# Mutating a minibinder against a Kiloniella STAS domain

A glutamine lies at the center of this mostly helical site, a polar side chain among isoleucines and leucines. The target is a STAS domain-containing protein from Kiloniella, and the binder is a 71-residue miniprotein. All structures and binding effects here are computed rather than measured, and may be mistaken.

Target sequence: MKLEVSDQTATIELAPSLDIFVAEELLALFVDADNQSLDLNINAQGVEKASTACLQIIHSAAVSCIEADRAFQITEASDALVTAFKDLGLYSKITMRS

Starting binder: MEELLAYLRIMSRMKHLSEEHKELLKKELREMAEKSSGEVRRKIEKILEELDKYPDNYIEVIKRAIEEIEN

Backbone model:
Amino acid sequence: MKLEVSDQTATIELAPSLDIFVAEELLALFVDADNQSLDLNINAQGVEKASTACLQIIHSAAVSCIEADRAFQITEASDALVTAFKDLGLYSKITMRS
Amino acid sequence: MEELLAYLRIMSRMKHLSEEHKELLKKELREMAEKSSGEVRRKIEKILEELDKYPDNYIEVIKRAIEEIEN
Repeated sequence: MKLEVSDQTATIELAPSLDIFVAEELLALFVDADNQSLDLNINAQGVEKASTACLQIIHSAAVSCIEADRAFQITEASDALVTAFKDLGLYSKITMRS
Repeated sequence: MEELLAYLRIMSRMKHLSEEHKELLKKELREMAEKSSGEVRRKIEKILEELDKYPDNYIEVIKRAIEEIEN
């Protein structure tokens, strides 16, 4: 995964499996985007499973964007991913776009 | 041990550790303990005890646990 920046928006395309080691990579990318004060777009196409740690990191990034008055969205999330956020109680504040 | 350490490092660096995240942290640690034995299980159980003892200082408990595992 890498941070792609265009027009003050950082875009990250998520890996199919979001395990604990991907969580470390995600955190580093979100910190990088935050240091540049970027809007954040997360493409979830193809995500098949996600660890709790990855969902926690994504939720924390959403909250950080909201607090900084920056845009945050997740695009192309599967029903399974949406359900995972809801099951953990982390669905509020997450902006989903098709 | 590597999975535990990785998770603790992530939690210690999160910008926002809300009550939702604190509850998930404890749930994840309990699940890791159930899948572990010996030294790893014992360390996790101690961390859970420390979190209950210091409910307002989760980040410091986590950082202390990381130092103990690494040293």

That glutamine is target Q56, initially contacted by binder Y7 and M11 from helix 1 and binder H21 and L24 from helix 2. Each design is built on and compared with the template, the best design so far. Residues belong to the binder unless marked as the target's.

## Design 1

The mutations are M to S at position 11 and E to T at position 20. M11 rests against target Q56, while E20, in helix 2, grazes target G89 and L90.

The calculation strongly disfavors the pair and finds no reliable binding arrangement. Losing methionine's fit against the glutamine may contribute.

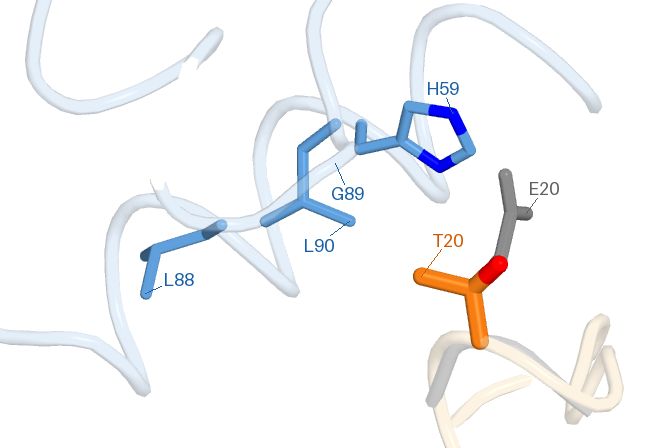
E to T at position 20 near target H59, L88, G89 and L90, with the old side chain gray, the new one orange and target residues blue. The close-ups each come from a single predicted structure, whose polar contacts are dashed; the description keeps to bonds found in a majority of the models.

## Design 2

M to F at position 11 replaces a neighbor of target Q56, and K to E at position 15 changes a loop residue with no lasting target contact.

This design is heavily disfavored, and its placement is uncertain. Position 11 may need a flexible chain that neither serine nor a rigid ring supplies, though neither is tested alone.

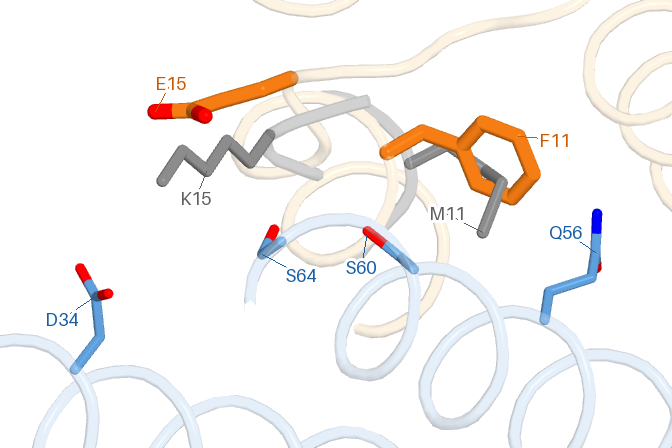
M to F at position 11 and K to E at position 15, with target D34, Q56, S60 and S64.

## Design 3

This design combines Y to H at position 7, E to K at position 20 and L to I at position 24. Y7 touches target I20 and A53 and hydrogen-bonds to target Q56. E20 skims target G89 and L90, and L24 meets target T52, Q56, L88 and L90.

It is disfavored by a wide margin. H7 keeps the hydrogen bond but loses target I20, I24 loses target T52, and K20 lies against target G89 and L90. M11 and H21 also shed contacts, so the smaller ring may leave the center poorly seated.

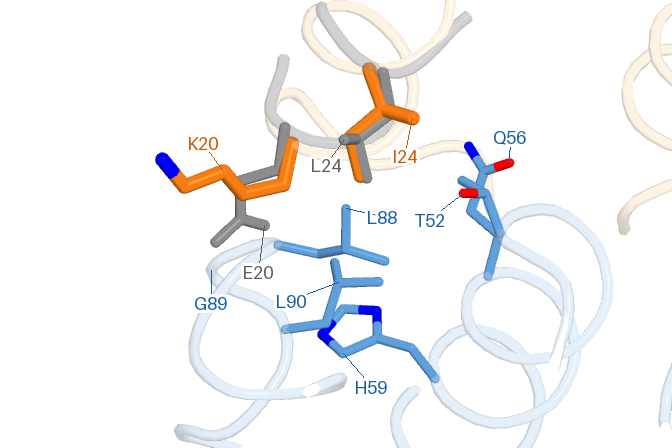
L to I at position 24 and E to K at position 20, with target T52, Q56, L88, G89 and L90.

## Design 4

Y to S at position 7 and L to Y at position 24 alter neighbors of target Q56. With them comes I to Y at position 10, a helix 1 site among target I20, A23, E24 and I57.

The calculation strongly disfavors the result, giving no dependable complex. Removing one ring while adding others at aliphatic sites probably spoils the fit.

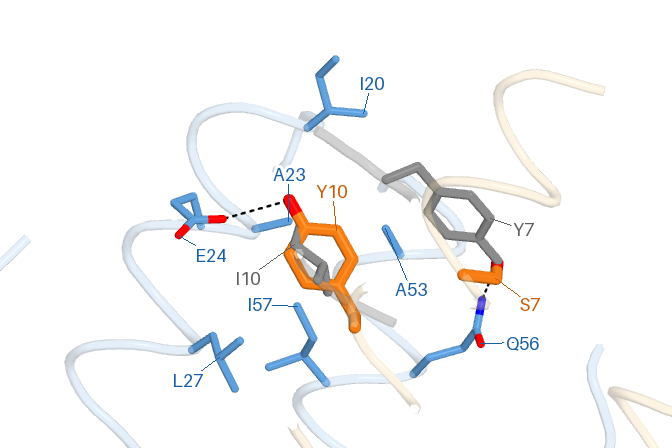
I to Y at position 10 and Y to S at position 7, with target I20, A23, E24, A53, Q56 and I57.

## Design 5

The mutations are M to E at position 14 and L to A at position 24. M14, in the loop, brushes target Q56 and S60, while L24 spans target T52, Q56, L88 and L90.

The calculation is about indifferent, and the template stays. E14 only grazes target S60, A24 retains just target Q56, and H21 loses a hydrogen bond to that glutamine. Leucine's bulk appears dispensable here.

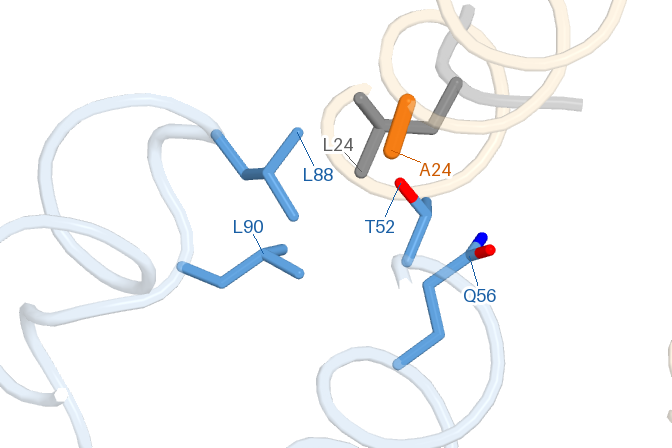
L to A at position 24, with target T52, Q56, L88 and L90.

## Design 6

Y to S at position 7 removes the ring beside target I20, A53 and Q56. E to N at position 28 shortens a helix 2 residue hydrogen-bonded to target T52.

The pair is strongly disfavored. S7 still bonds to target Q56 but lacks the nonpolar contacts, N28 disengages, and H21 loses hydrogen bonds. New contacts from M14 and E20 apparently cannot compensate. A hydroxyl alone seems a poor substitute for tyrosine.

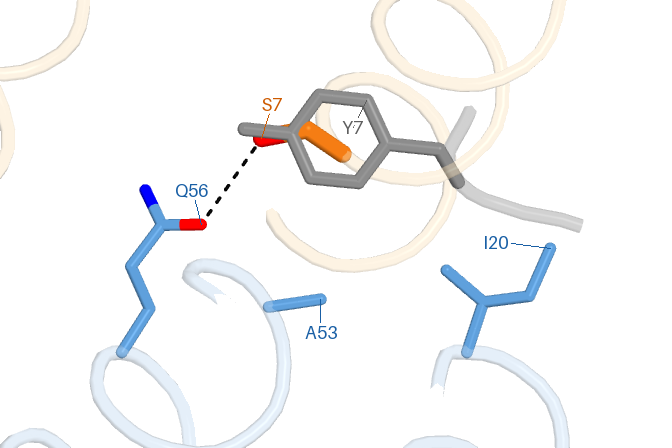
Y to S at position 7, with target I20, A53 and Q56.

## Design 7

I to V at position 10 trims the side chain touching target I20, A23, E24 and I57. M to L at position 14 replaces one in faint contact with target Q56 and S60.

The calculation favors this design, which becomes the template. V10 gives up only target I20, and L14 reaches target I57. Elsewhere, E3 meets target F21 and H16 hydrogen-bonds to target S64. Valine and leucine together may cover the hydrophobic target I57 more snugly.

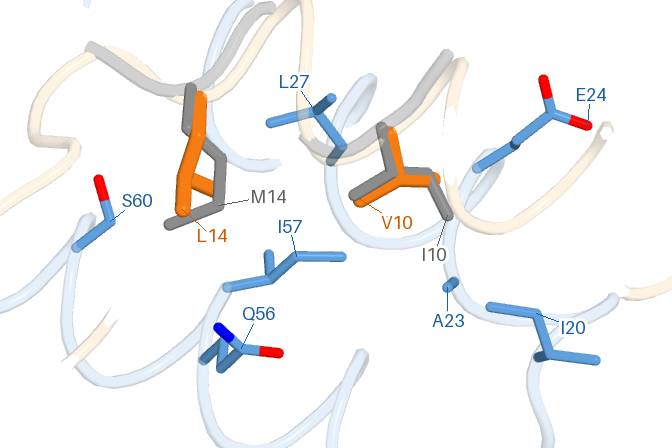
I to V at position 10 and M to L at position 14, with target I20, A23, E24, Q56, I57 and S60.

## Design 8

L to V at position 24 shortens the residue facing target T52, Q56, L88 and L90. E to K at position 28 reverses the charge of target T52's hydrogen-bond partner.

The combination is disfavored. V24 loses target T52, K28 touches it without bonding, and H21 loses hydrogen bonds to target Q56. Helix 2 may shift, but the responsible mutation is unclear.

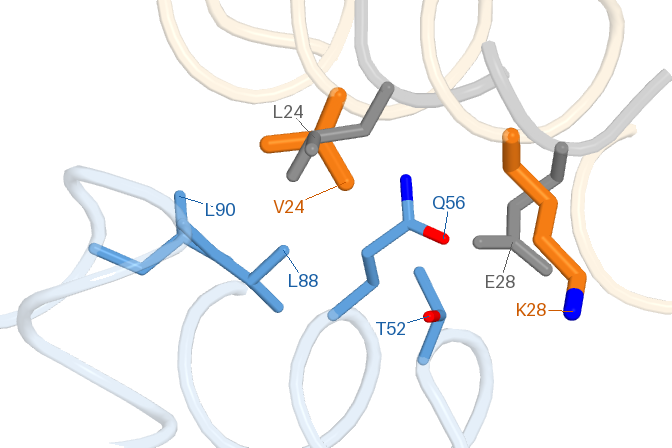
L to V at position 24 and E to K at position 28, with target T52, Q56, L88 and L90.

## Design 9

Here the mutations are M to R at position 11, L to M at position 14 and K to M at position 15. In the template, M11 touches target Q56, L14 touches target I57, and K15 forms a salt bridge with target D34.

Strongly disfavored by the calculation, this binder has no trustworthy placement. A charge at position 11 could be costly to bury, and the salt bridge is no longer possible.

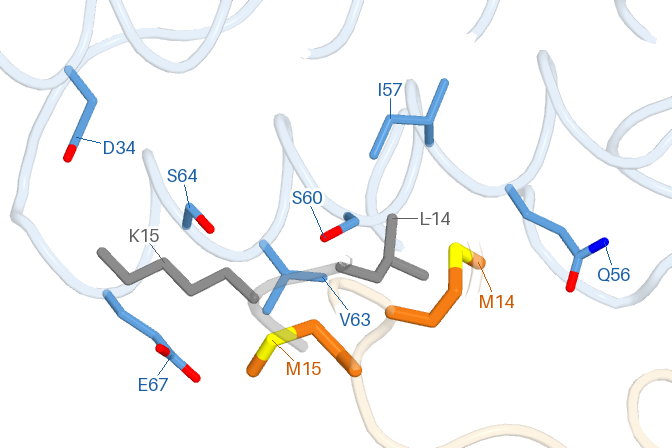
L to M at position 14 and K to M at position 15, with target D34, Q56, I57 and S60.

## Design 10

Y to L at position 7 comes with H to Q at position 21. Both old residues hydrogen-bond to target Q56, and H21 also bonds to target H59.

The calculation disfavors this heavily. L7 touches only target I20, Q21 bonds to target S60 instead, and L14 and H16 lose contacts. Releasing the central glutamine from both positions is a likely cause.

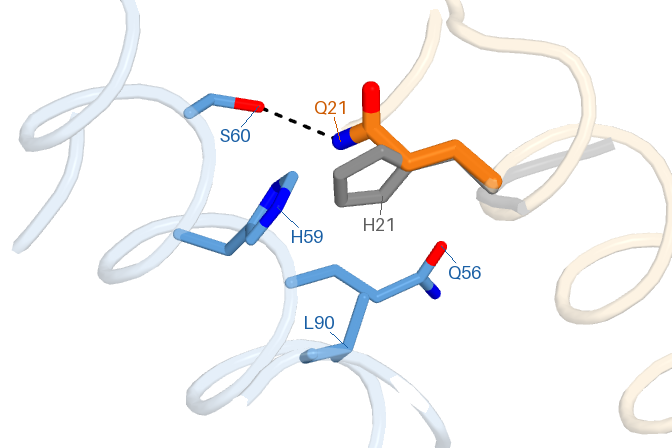
H to Q at position 21, with target Q56, H59, S60 and L90.

## Design 11

The design carries E to D at position 3, K to R at position 15 and L to P at position 25. E3 lies against target I20 and F21, K15 pairs with target D34, and L25 scarcely reaches target Q56.

It is strongly disfavored. D3 and P25 keep those contacts, while R15 switches to a hydrogen bond with target S64. Y7 and H21 lose their bonds to target Q56, plausibly because proline distorts helix 2.

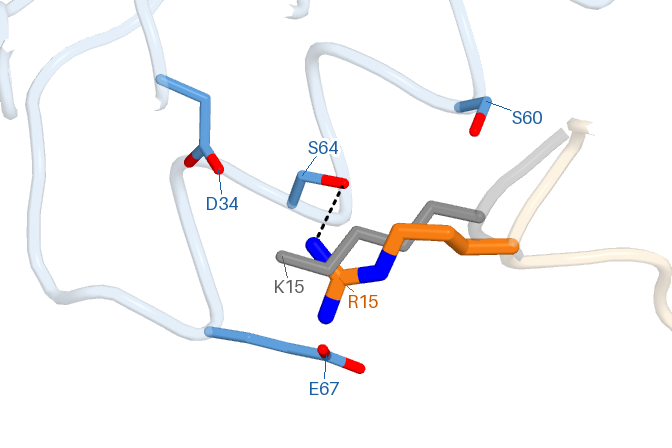
K to R at position 15, with target D34, S60, S64 and E67.

## Design 12

Y to W at position 7 enlarges the ring beside target I20, A53 and Q56. V to R at position 10 puts a charge where valine meets target A23, E24 and I57.

The calculation sharply disfavors the pair and cannot place the binder with confidence. These larger side chains may crowd the face of helix 1.

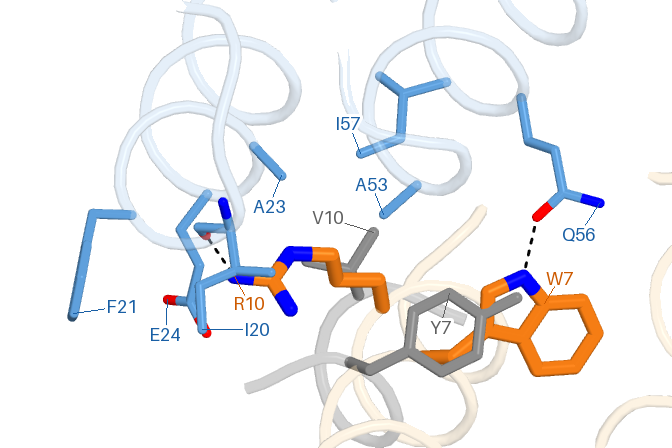
V to R at position 10 and Y to W at position 7, with target I20, A23, E24, A53, Q56 and I57.

## Design 13

The mutations are Y to N at position 7 and E to L at position 28. Y7 contacts target I20, A53 and Q56, and E28 bonds to target T52.

This design is greatly disfavored. N7 touches target T52 and hydrogen-bonds to target Q56 and the backbone of target A53. L28 has no stable partner, and V10 leaves target A23 and E24. The binder seems to shift, with new polar bonds failing to replace lost packing.

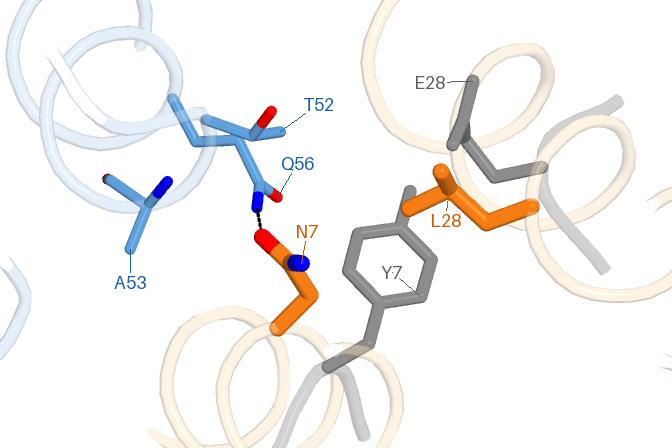
Y to N at position 7 and E to L at position 28, with the old binder overlaid on the new pose beside target T52, A53 and Q56.

## Design 14

A to I at position 6 joins L to M at position 14 and E to L at position 28. The old residues contact target F21, I57 and T52, respectively.

The design is neither favored nor disfavored, so the template stands. I6 reaches target I20, F21 and E24, M14 moves to target Q56, and L28 touches target T52 without a hydrogen bond. Added packing may offset the losses, or each change may matter little.

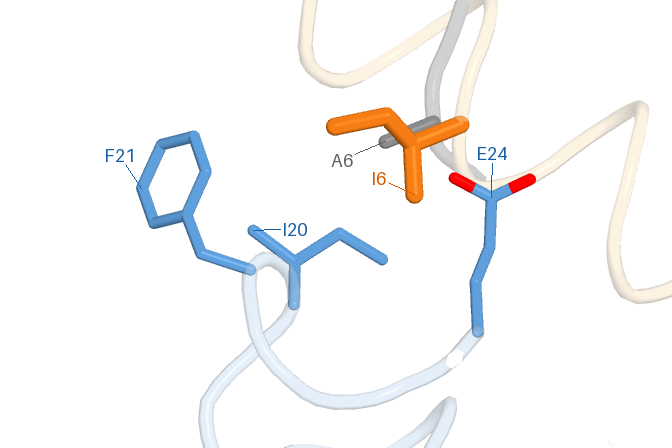
A to I at position 6, with target I20, F21 and E24.

## Design 15

This design has H to P at position 16, S to T at position 18 and L to V at position 24. In the loop, H16 touches target V63 and hydrogen-bonds to target S60, S64 and E67, while S18 has no regular partner. L24 meets target T52, Q56, L88 and L90.

Favored by the calculation, it becomes the template. P16 keeps the backbone bond to target S60 and nestles against target S60, V63 and S64. T18 gains target V63, and V24 loses target T52. A stiffer, closer-fitting loop may outweigh the loss of K15's salt bridge and an H21 hydrogen bond, although no mutation is isolated.

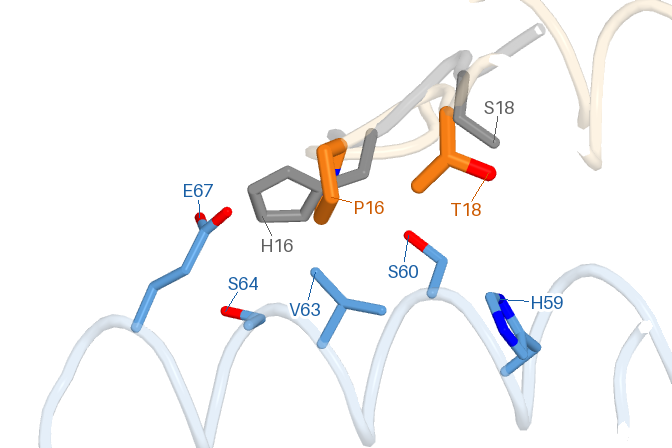
H to P at position 16 and S to T at position 18, with target H59, S60, V63, S64 and E67.

## Design 16

The mutations are V to L at position 10, P to Y at position 16 and E to I at position 20. V10 contacts target A23, E24 and I57, P16 contacts target S60, V63 and S64, and E20 brushes target G89 and L90.

The calculation strongly disfavors them. L10 trades target I57 for target I20, and binder I20 touches target L90. Y16 lies along target V63, S64 and E67 without the backbone bond, and T18 loses its contact, suggesting an unseated loop.

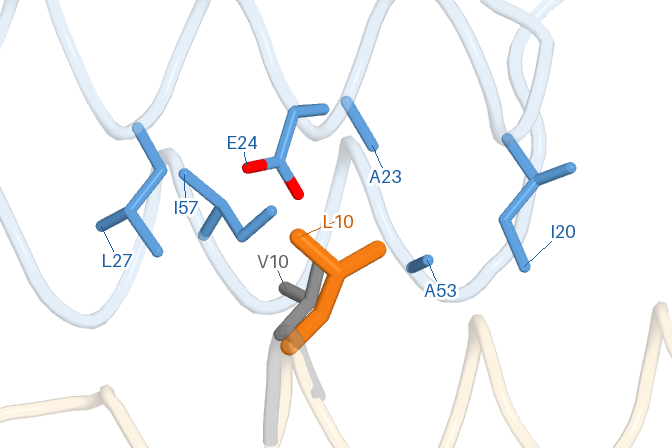
V to L at position 10, with target I20, A23, E24 and I57.

## Design 17

E to I at position 23 falls in helix 2, and I to L at position 69 in helix 4. Neither old residue consistently touches the target.

The pair is favored and carried forward as the template. Neither new residue makes a lasting target contact, so the interface does not explain the gain.

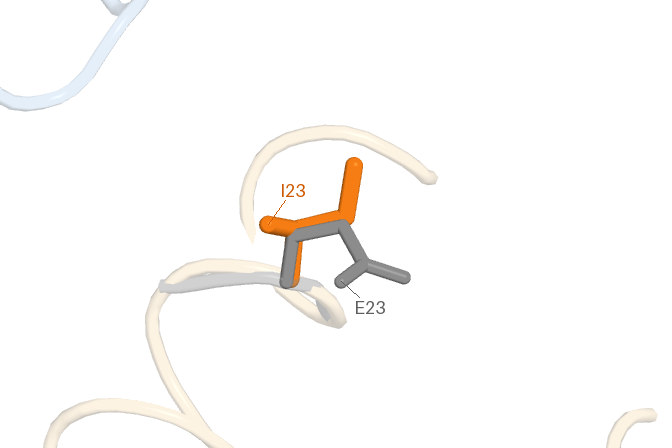
E to I at position 23, with no target residue near enough to draw.

## Design 18

Y to F at position 7 removes the hydroxyl from a residue hydrogen-bonded to target Q56. P to D at position 16 replaces the ring against target S60, V63 and S64.

The calculation disfavors this by a large margin. F7 keeps target I20 and A53 but loses target Q56, as does much of H21's contact there. D16 sits near the like-charged target E67. Lost hydrogen bonding and repulsion could both contribute.

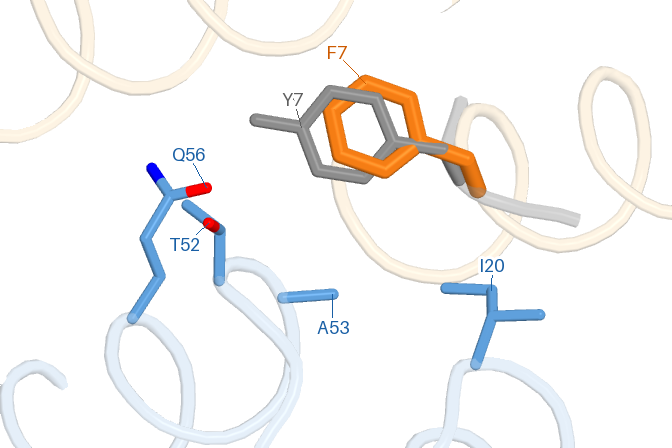
Y to F at position 7, with target I20, T52, A53 and Q56.

## What this target wants

Design 17 is the best overall, strongly favored over the start and with a confidently predicted interface. It carries the mutations of designs 7, 15 and 17.

Final binder: MEELLAYLRVMSRLKPLTEEHKIVLKKELREMAEKSSGEVRRKIEKILEELDKYPDNYIEVIKRAIEELEN

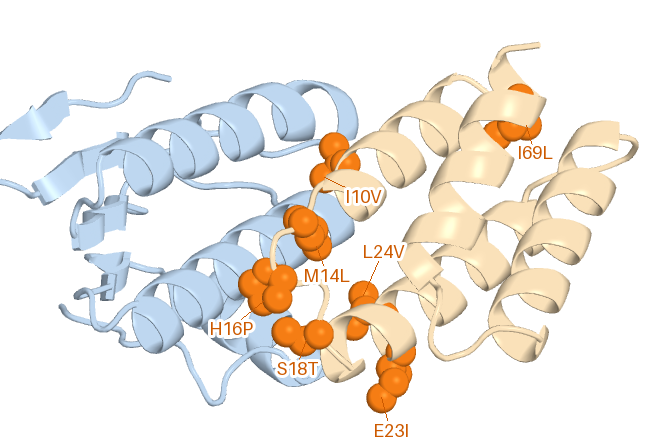
The final complex, with the target pale blue, the binder pale orange and side chains that differ from the start as orange spheres.

The predictions favor surrounding target Q56 with Y7, M11 and H21. Tyrosine offers both a ring for target I20 and A53 and a hydrogen bond, methionine offers flexible packing, and histidine also bonds to target H59. Every design replacing one of these is strongly disfavored, though always alongside other mutations.

Around that center, the predictions favor aliphatic V10 and L14 against target I57, and compact P16 and T18 against target V63. Position 24 tolerates smaller nonpolar residues. E28 keeps its hydrogen bond to target T52, though one design loses it without net cost, and R13 pairs with target E24 but is never varied.

The calculation disfavors designs with tyrosine, arginine or leucine at position 10, tyrosine or aspartate at position 16, or proline within helix 2, as well as those that trade Y7's packing for polar contacts alone.